# Designing a minibinder against a bacterial TfoX N-terminal domain protein

The starting design was a 65-residue helical minibinder that lay across the strands and loops of a bacterial TfoX N-terminal domain-containing protein.

Target sequence: MSRQFADHICDVLSPLGPVTARAMFGGFGIYLDGLMFGLIAWDTLFLKADDGNRAMFEDAGAARFKPWEDRPMTMPYWEVPADVLEDGAQLCAWGRAAFDAALRTRKPKSKRTGKGRR

Starting binder: FEELVIFLIKNFPPYELKRILFFIMIYLADKMGLKQSELDKVQKKIDSLVDEYGSPETKRIVHSN

The predicted pose of the binder on its target:
């Protein structure tokens, strides 16, 4: 069941590039260029967000991914609304924003140091 | 790392363990920057530890999708 959903998501997001889904412990990680920018849990798609794209999820009233109900712990992934899932062009726009957010958060350690020293 | 995974296998119910393992994979991707191929290797190692240290119920639940 979830694999079928994962395959569908990859097909719809294919305009972004070679998007893949990998099974991992009861869910799926969604990748482009080896970088995770989405996840599937309980047949629900969640997409990565940071300050640059969080507003679109908040404006839609989307829930943030919570690994545990009884803890305040959350991850920077938000549930994609059903109307977005049903509109391929809109899903691609949200997916692009999620991938860009993943790129921003994945920044390697900077080698640029000279000025920060005190 | 292997010691942490063995501890989790021995101390958590199977569905909680599966959820924790899912969270660990997301953490490795997001915080530590592991790419898909590296995450695949980590998952294989974890699967191996679950096979060795897990109860039959734990193995069935963790390996199911």
């Amino acid at each position: 069941m979830s694999r079928q959903f994962a395959d569908h998501i990859c097909d719809v997001l294919s305009p972004l590039g070679p998007v893949t889904a990998r099974a991992m412990f009861g869910g799926f990680g969604i990748y482009l260029d080896g970088l995770m920018f989405g996840l599937i849990a309980w047949d629900t798609l969640f997409l990565k967000a940071d300050d640059g794209n969080r507003a679109m999820f908040e404006d839609a009233g989307a829930a943030r991914f919570k690994p545990w109900e009884d803890r305040p712990m959350t991850m920077p992934y938000w549930e994609v609304p059903a109307d977005v899932l049903e509109d391929g062009a809109q899903l691609c726009a949200w997916g692009r924003a999620a991938f860009d957010a993943a790129l921003r958060t994945r920044k390697p350690k900077s080698k640029r140091t000279g000025k920060g020293r005190r | 790392f292997e010691e942490l995974v063995i501890f989790l296998i021995k101390n958590f119910p199977p569905y909680e363990l599966k959820r924790i393992l899912f969270f660990i994979m997301i953490y490795l991707a997001d915080k530590m920057g592991l790419k898909q191929s590296e995450l695949d290797k980590v998952q294989k190692k974890i699967d191996s530890l679950v096979d060795e240290y897990g109860s039959p119920e734990t193995k069935r639940i963790v390996h199911s999708n």

All structures and binding effects here were computed, and none was measured.

Binder helix 2 supplied much of the nonpolar contact. Its F22 rested among target M24, G27, L39, A41 and F65, its R19, I20 and F23 met target W68, and its D30 paired with target K48 and Y77. Helix 3 ran past target T20, R22 and Y31, while side chains from helices 2, 3 and 4 surrounded target F25. Mutations below are all in the binder, and each step was compared with the working design, the best one up to that point.

## Helix 3 and the target's W68 loop

The first step, L34F/Q36E, was predicted to bind better and became the working design. Binder E36 kept the glutamine's hydrogen bonds to target T20 and G34 and its packing on R22 and Y31, and added a salt bridge to R22. Binder position 34 had no lasting contact before or after. The new charge pair was the likelier cause, though the mutations were not tested separately.

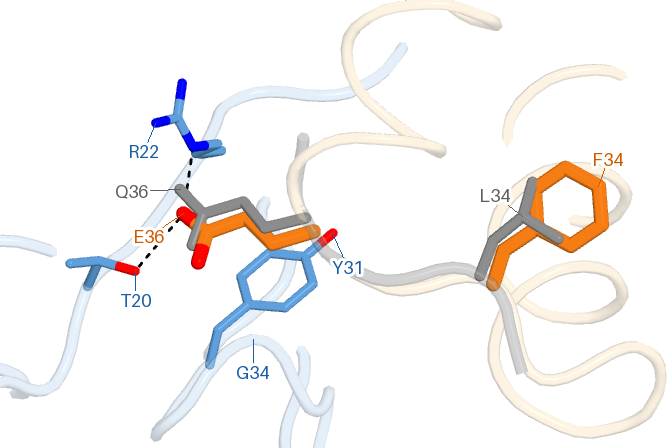
Q36E and L34F near target T20, R22, Y31 and G34, with old side chains gray, new ones orange and target residues blue. The close-ups each come from a single predicted structure, whose polar contacts are dashed; the text goes by what most predictions agree on, which may be fewer bonds.

R19I/I20F/A29D was computed to be unfavorable. Binder position 19 moved from target W68 to W42, while position 20 stayed on W68. The new D29 put a charge against nonpolar target M36, and neighboring binder D30 lost hold of target Y77. Either could have been costly, and binder F22 also shifted, leaving target A41.

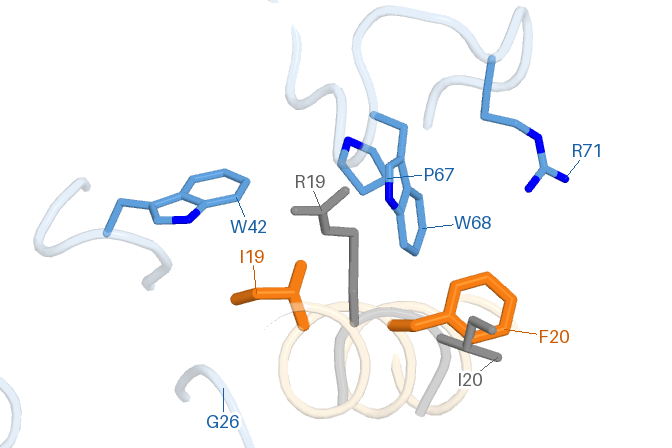
R19I and I20F with target W42, P67, W68 and R71.

Shortening the acid with E36D was expected to hurt. Aspartate still formed a salt bridge with target R22, but lost the T20 hydrogen bond and the packing on Y31. This lone mutation suggested that the site needed glutamate's reach as well as its charge.

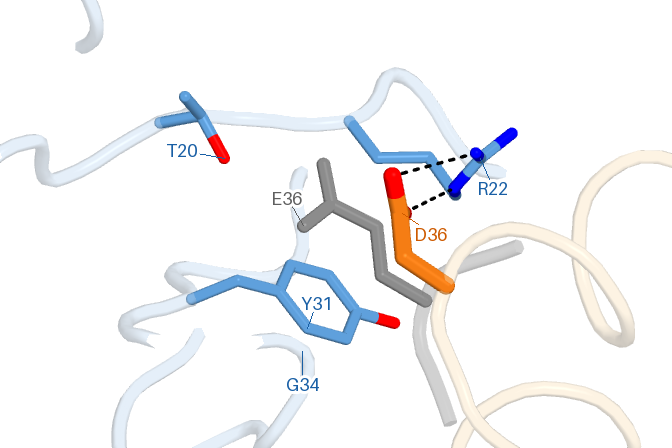
E36D beside target T20, R22, Y31 and G34.

With E16L/L39F, the binder was predicted to bind much worse. Binder L16 packed on target W68, which the glutamate had only grazed, and binder F39 added target M24 to its Y31 contact. These gains did not explain the outcome, although the larger ring may have crowded helix 3.

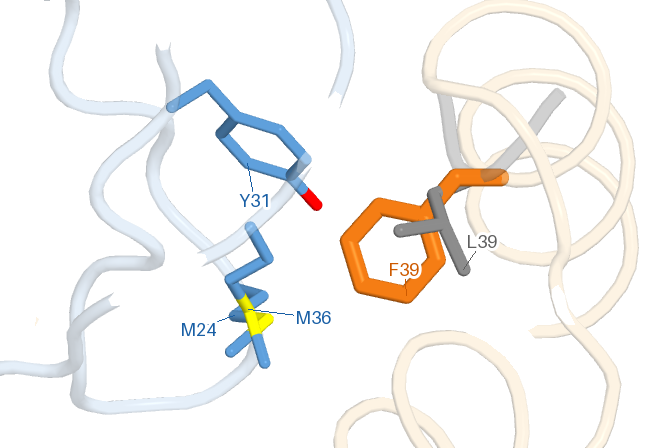
L39F among target M24, Y31 and M36.

## Around target F25 and G26

E16I/L21Y/D47L was computed to be favorable, and all three mutations were kept. Binder I16 made no regular contact, Y21 took over the leucine's packing on target F25, and L47 settled against that ring, which the aspartate had hardly reached. A more complete nonpolar surround for F25 was a plausible reason, but no single mutation could be credited.

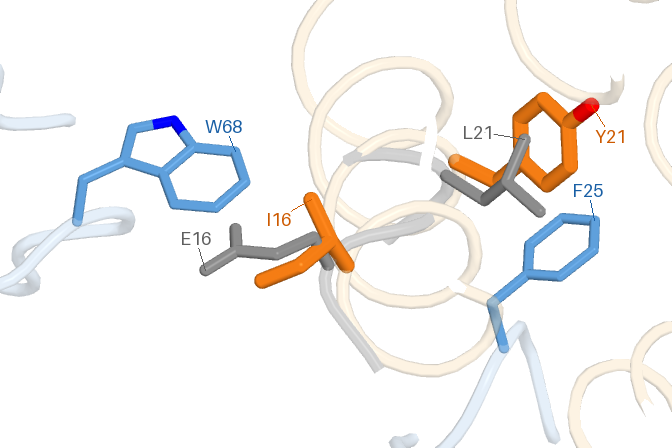
L21Y and E16I with target F25 and W68.

At the binder's C-terminus, N65I was predicted to bind worse. Asparagine had packed on target A23 and G26 and hydrogen-bonded to the G26 backbone. Isoleucine's side chain cannot make that bond, and it only brushed the area.

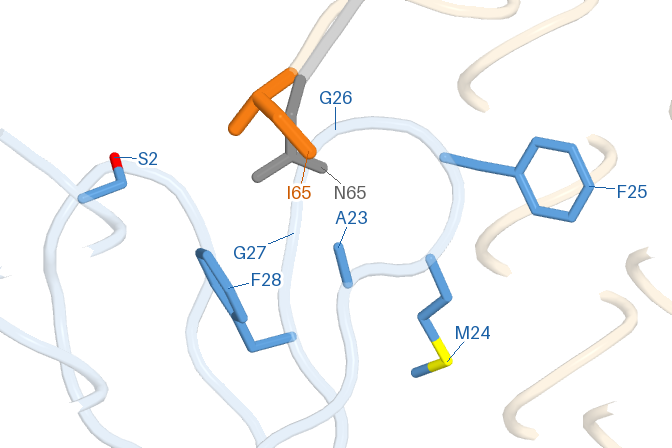
N65I near target S2, A23, G26 and F28.

## Helix 3 and the loop leading into it

A large unfavorable effect was computed for E36R/Q43N. Binder R36 kept the hydrogen bonds and packing, but put a positive charge beside target R22 where the salt bridge had been. The shorter binder N43 still bonded to the target's A23 backbone but no longer reached M24. Charge repulsion was probably part of the cost.

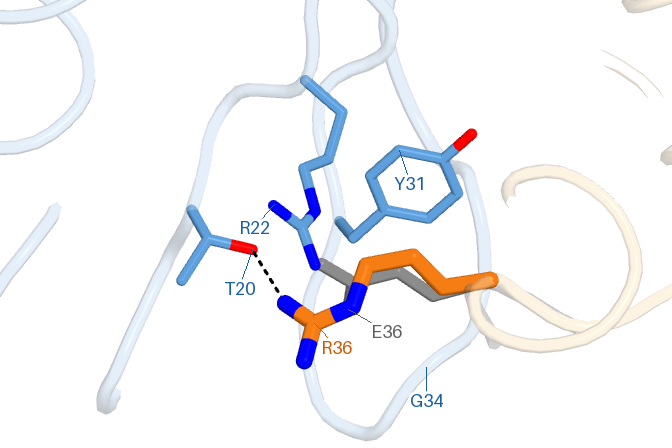
E36R beside target T20, R22, Y31 and G34.

E38W/V42I was also expected to hurt badly. Binder E38 had packed and formed a salt bridge with K109 in the target's basic tail, whereas tryptophan found no stable partner. Binder position 42 stayed off the target with either residue, so the lost pair was the visible explanation, though an effect within the binder was possible.

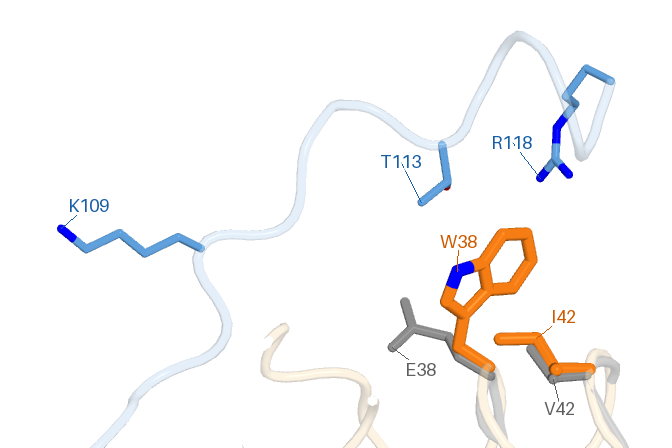
E38W and V42I with target K109, T113 and R118.

For K35Y/N65T, the prediction was worse binding. Binder Y35 removed a like-charge approach to target R106 and stayed on target L35, but gave up target G34. Binder T65 lost the backbone hydrogen bond to target G26 and scarcely met that residue, echoing the isoleucine result.

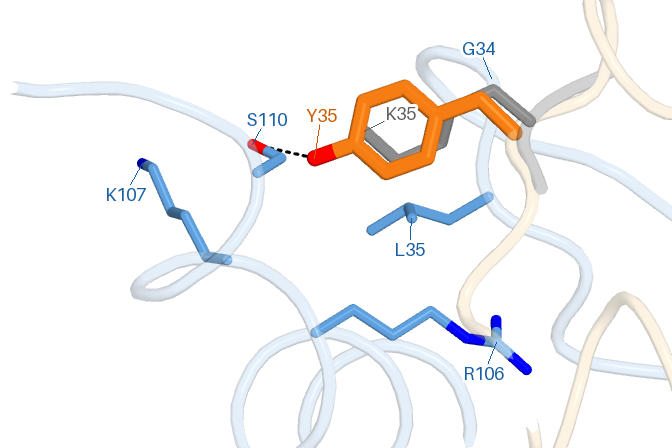
K35Y near target G34, L35, R106 and K107.

M32K/E36Q came out as unfavorable in the computation. Binder M32 had only skimmed target K107, and lysine made no persistent contact. Restoring glutamine at binder position 36 preserved the hydrogen bonds and packing but removed the salt bridge to target R22. That fit the first step, though the extra lysine near a basic tail may also have mattered.

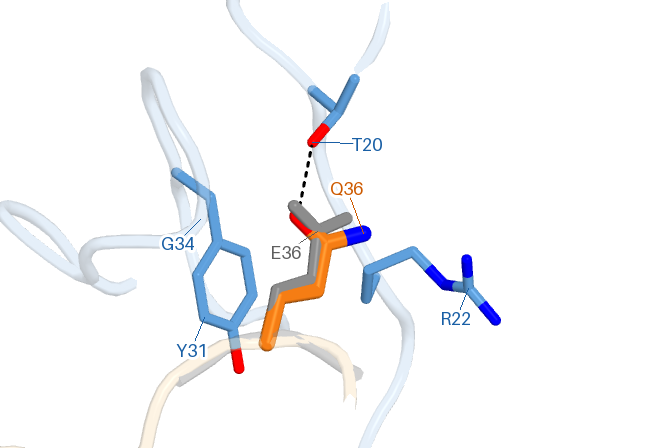
E36Q beside target T20, R22, Y31 and G34.

The L39A/L47E variant was predicted to bind worse. Binder A39 was too short to pack properly on target Y31. Binder E47 still lay on target F25, but placed a carboxylate beside a nonpolar ring. Both mutations plausibly weakened hydrophobic contact.

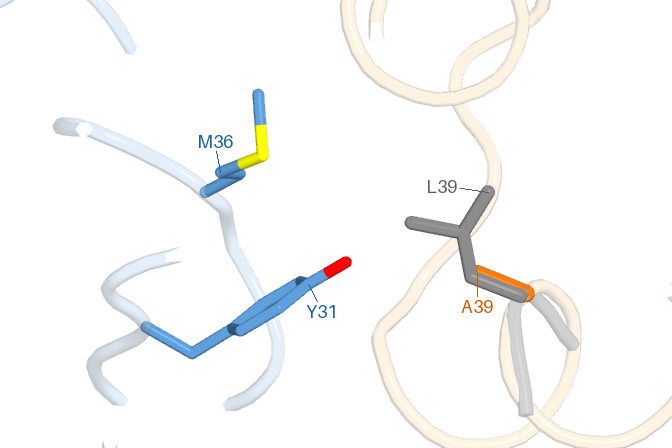
L39A with target Y31 and M36.

## The binder's C-terminus and helix 2

N65F was expected to hurt. The ring packed on target S2, G26, G27 and F28, yet the hydrogen bond to the G26 backbone was gone. Every replacement tried here lost that bond, suggesting that it was worth more than broader packing.

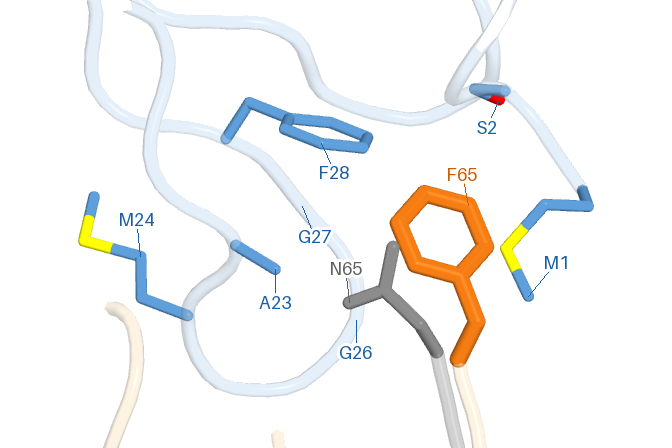
N65F near target S2, G26, G27 and F28.

R19M/F23V was predicted to bind better and was carried forward. Binder R19 had packed only on target W68, while methionine also reached W42 and P67. The smaller binder V23 kept target P67 and M75 and exchanged M73 for W68. Together, a flexible nonpolar chain and a compact neighbor appeared to fit this aromatic patch better.

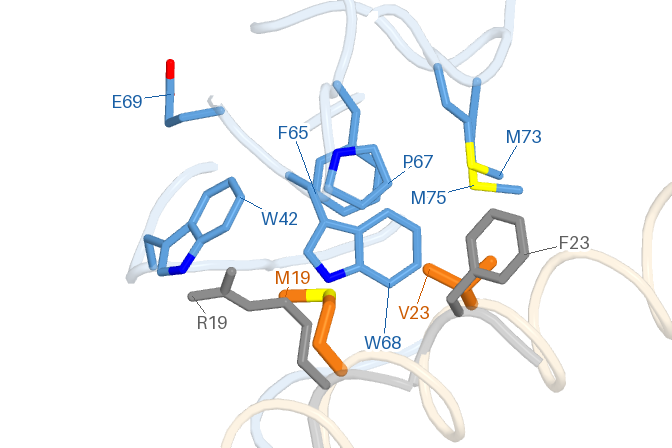
F23V and R19M among target W42, P67, W68, M73 and M75.

On its own, K31E was computed to be favorable, so it joined the working design. The binder's lysine had made only glancing contact with target K107, and glutamate formed a salt bridge there. Replacing a like charge with an opposite one was the likely benefit.

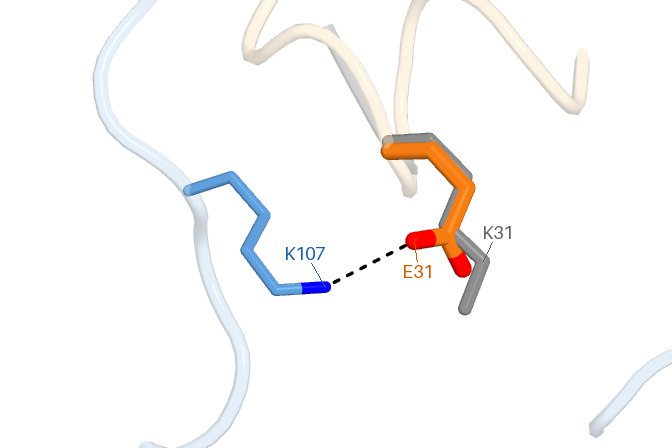
K31E beside target K107.

F1W/F22L/A29D was predicted to bind far worse. Binder W1 lost the contact with target R117. Binder L22 kept target M24 and F25 but no longer reached G27, L39, A41 or F65, apparently underfilling the pocket. Binder D29 traded packing on target M36 for a hydrogen bond to Y31, and binder E36 lost its bond to target T20. The cost could not be divided among the mutations.

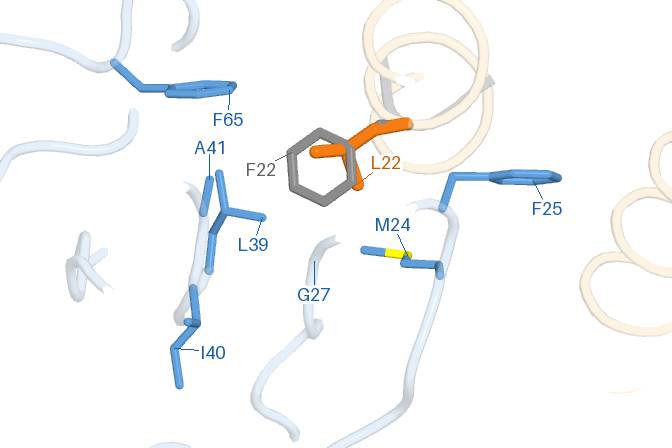
F22L among target M24, F25, G27, L39, A41 and F65.

Y21L/F22L/E36A was expected to hurt as well. Binder L21 still packed on target F25, but L22 retained only target M24. Binder A36 kept its packing and backbone bond while losing the hydrogen bond to target T20 and the salt bridge to R22. The emptier pocket and missing polar contacts probably both contributed.

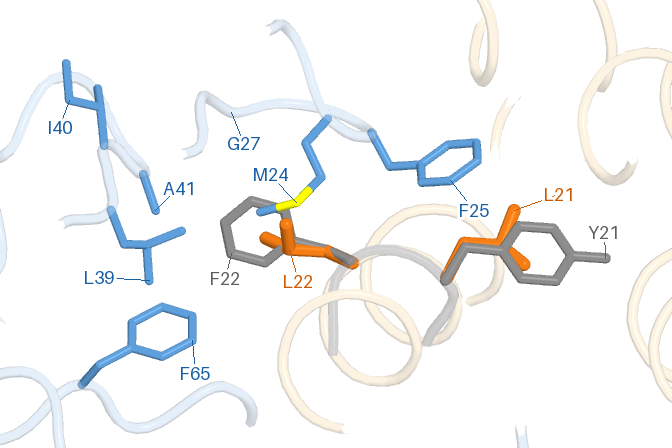
F22L and Y21L with target M24, F25, G27, L39, A41 and F65.

## The resulting interface

The best design overall was the one reached with K31E, carrying E16I/R19M/L21Y/F23V/K31E/L34F/Q36E/D47L. It was predicted to bind far better than the start, and its interface was modelled with confidence.

Final binder: FEELVIFLIKNFPPYILKMIYFVIMIYLADEMGFKESELDKVQKKILSLVDEYGSPETKRIVHSN

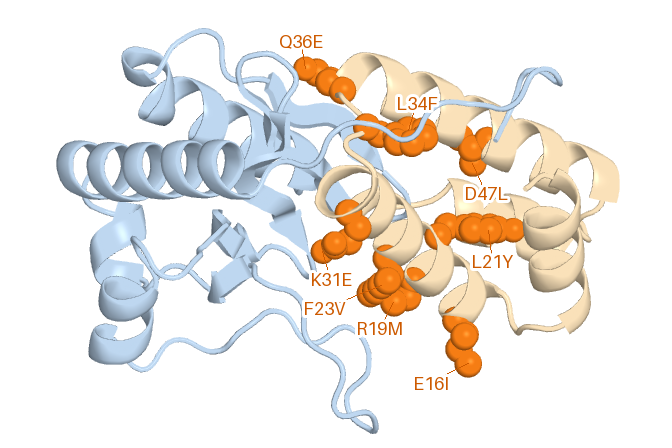
The whole final complex, with the target pale blue, the binder pale orange and side chains that differ from the start as orange spheres.

The predictions favored a nonpolar center. Binder F22 filled the pocket formed by target M24, G27, L39, A41 and F65, with binder I26 packing alongside. Binder Y21, M25, I46, L47 and V62 surrounded target F25, and the M19/V23 pair suited the patch around target P67 and W68. Leucine fared best at binder position 39 against target Y31, as did alanine at 29 against target M36, though their alternatives were only tried alongside other mutations.

Around that center, the predictions favored acids facing the target's basic residues: binder E36 and D40 at target R22, D30 at K48, E31 at K107 and E38 at K109. Binder position 36 did best with both negative charge and glutamate's length. Asparagine was preferred at binder position 65, although its hydrogen bond to target G26 was not evident in the final model.

The changes to avoid, on these predictions, were shrinking binder F22, shortening or reversing the acid at 36, removing the acid at 38, and putting acids at 29 or 47 against nonpolar surfaces. Added bulk at binder positions 39 and 65 made more contact without improving predicted binding.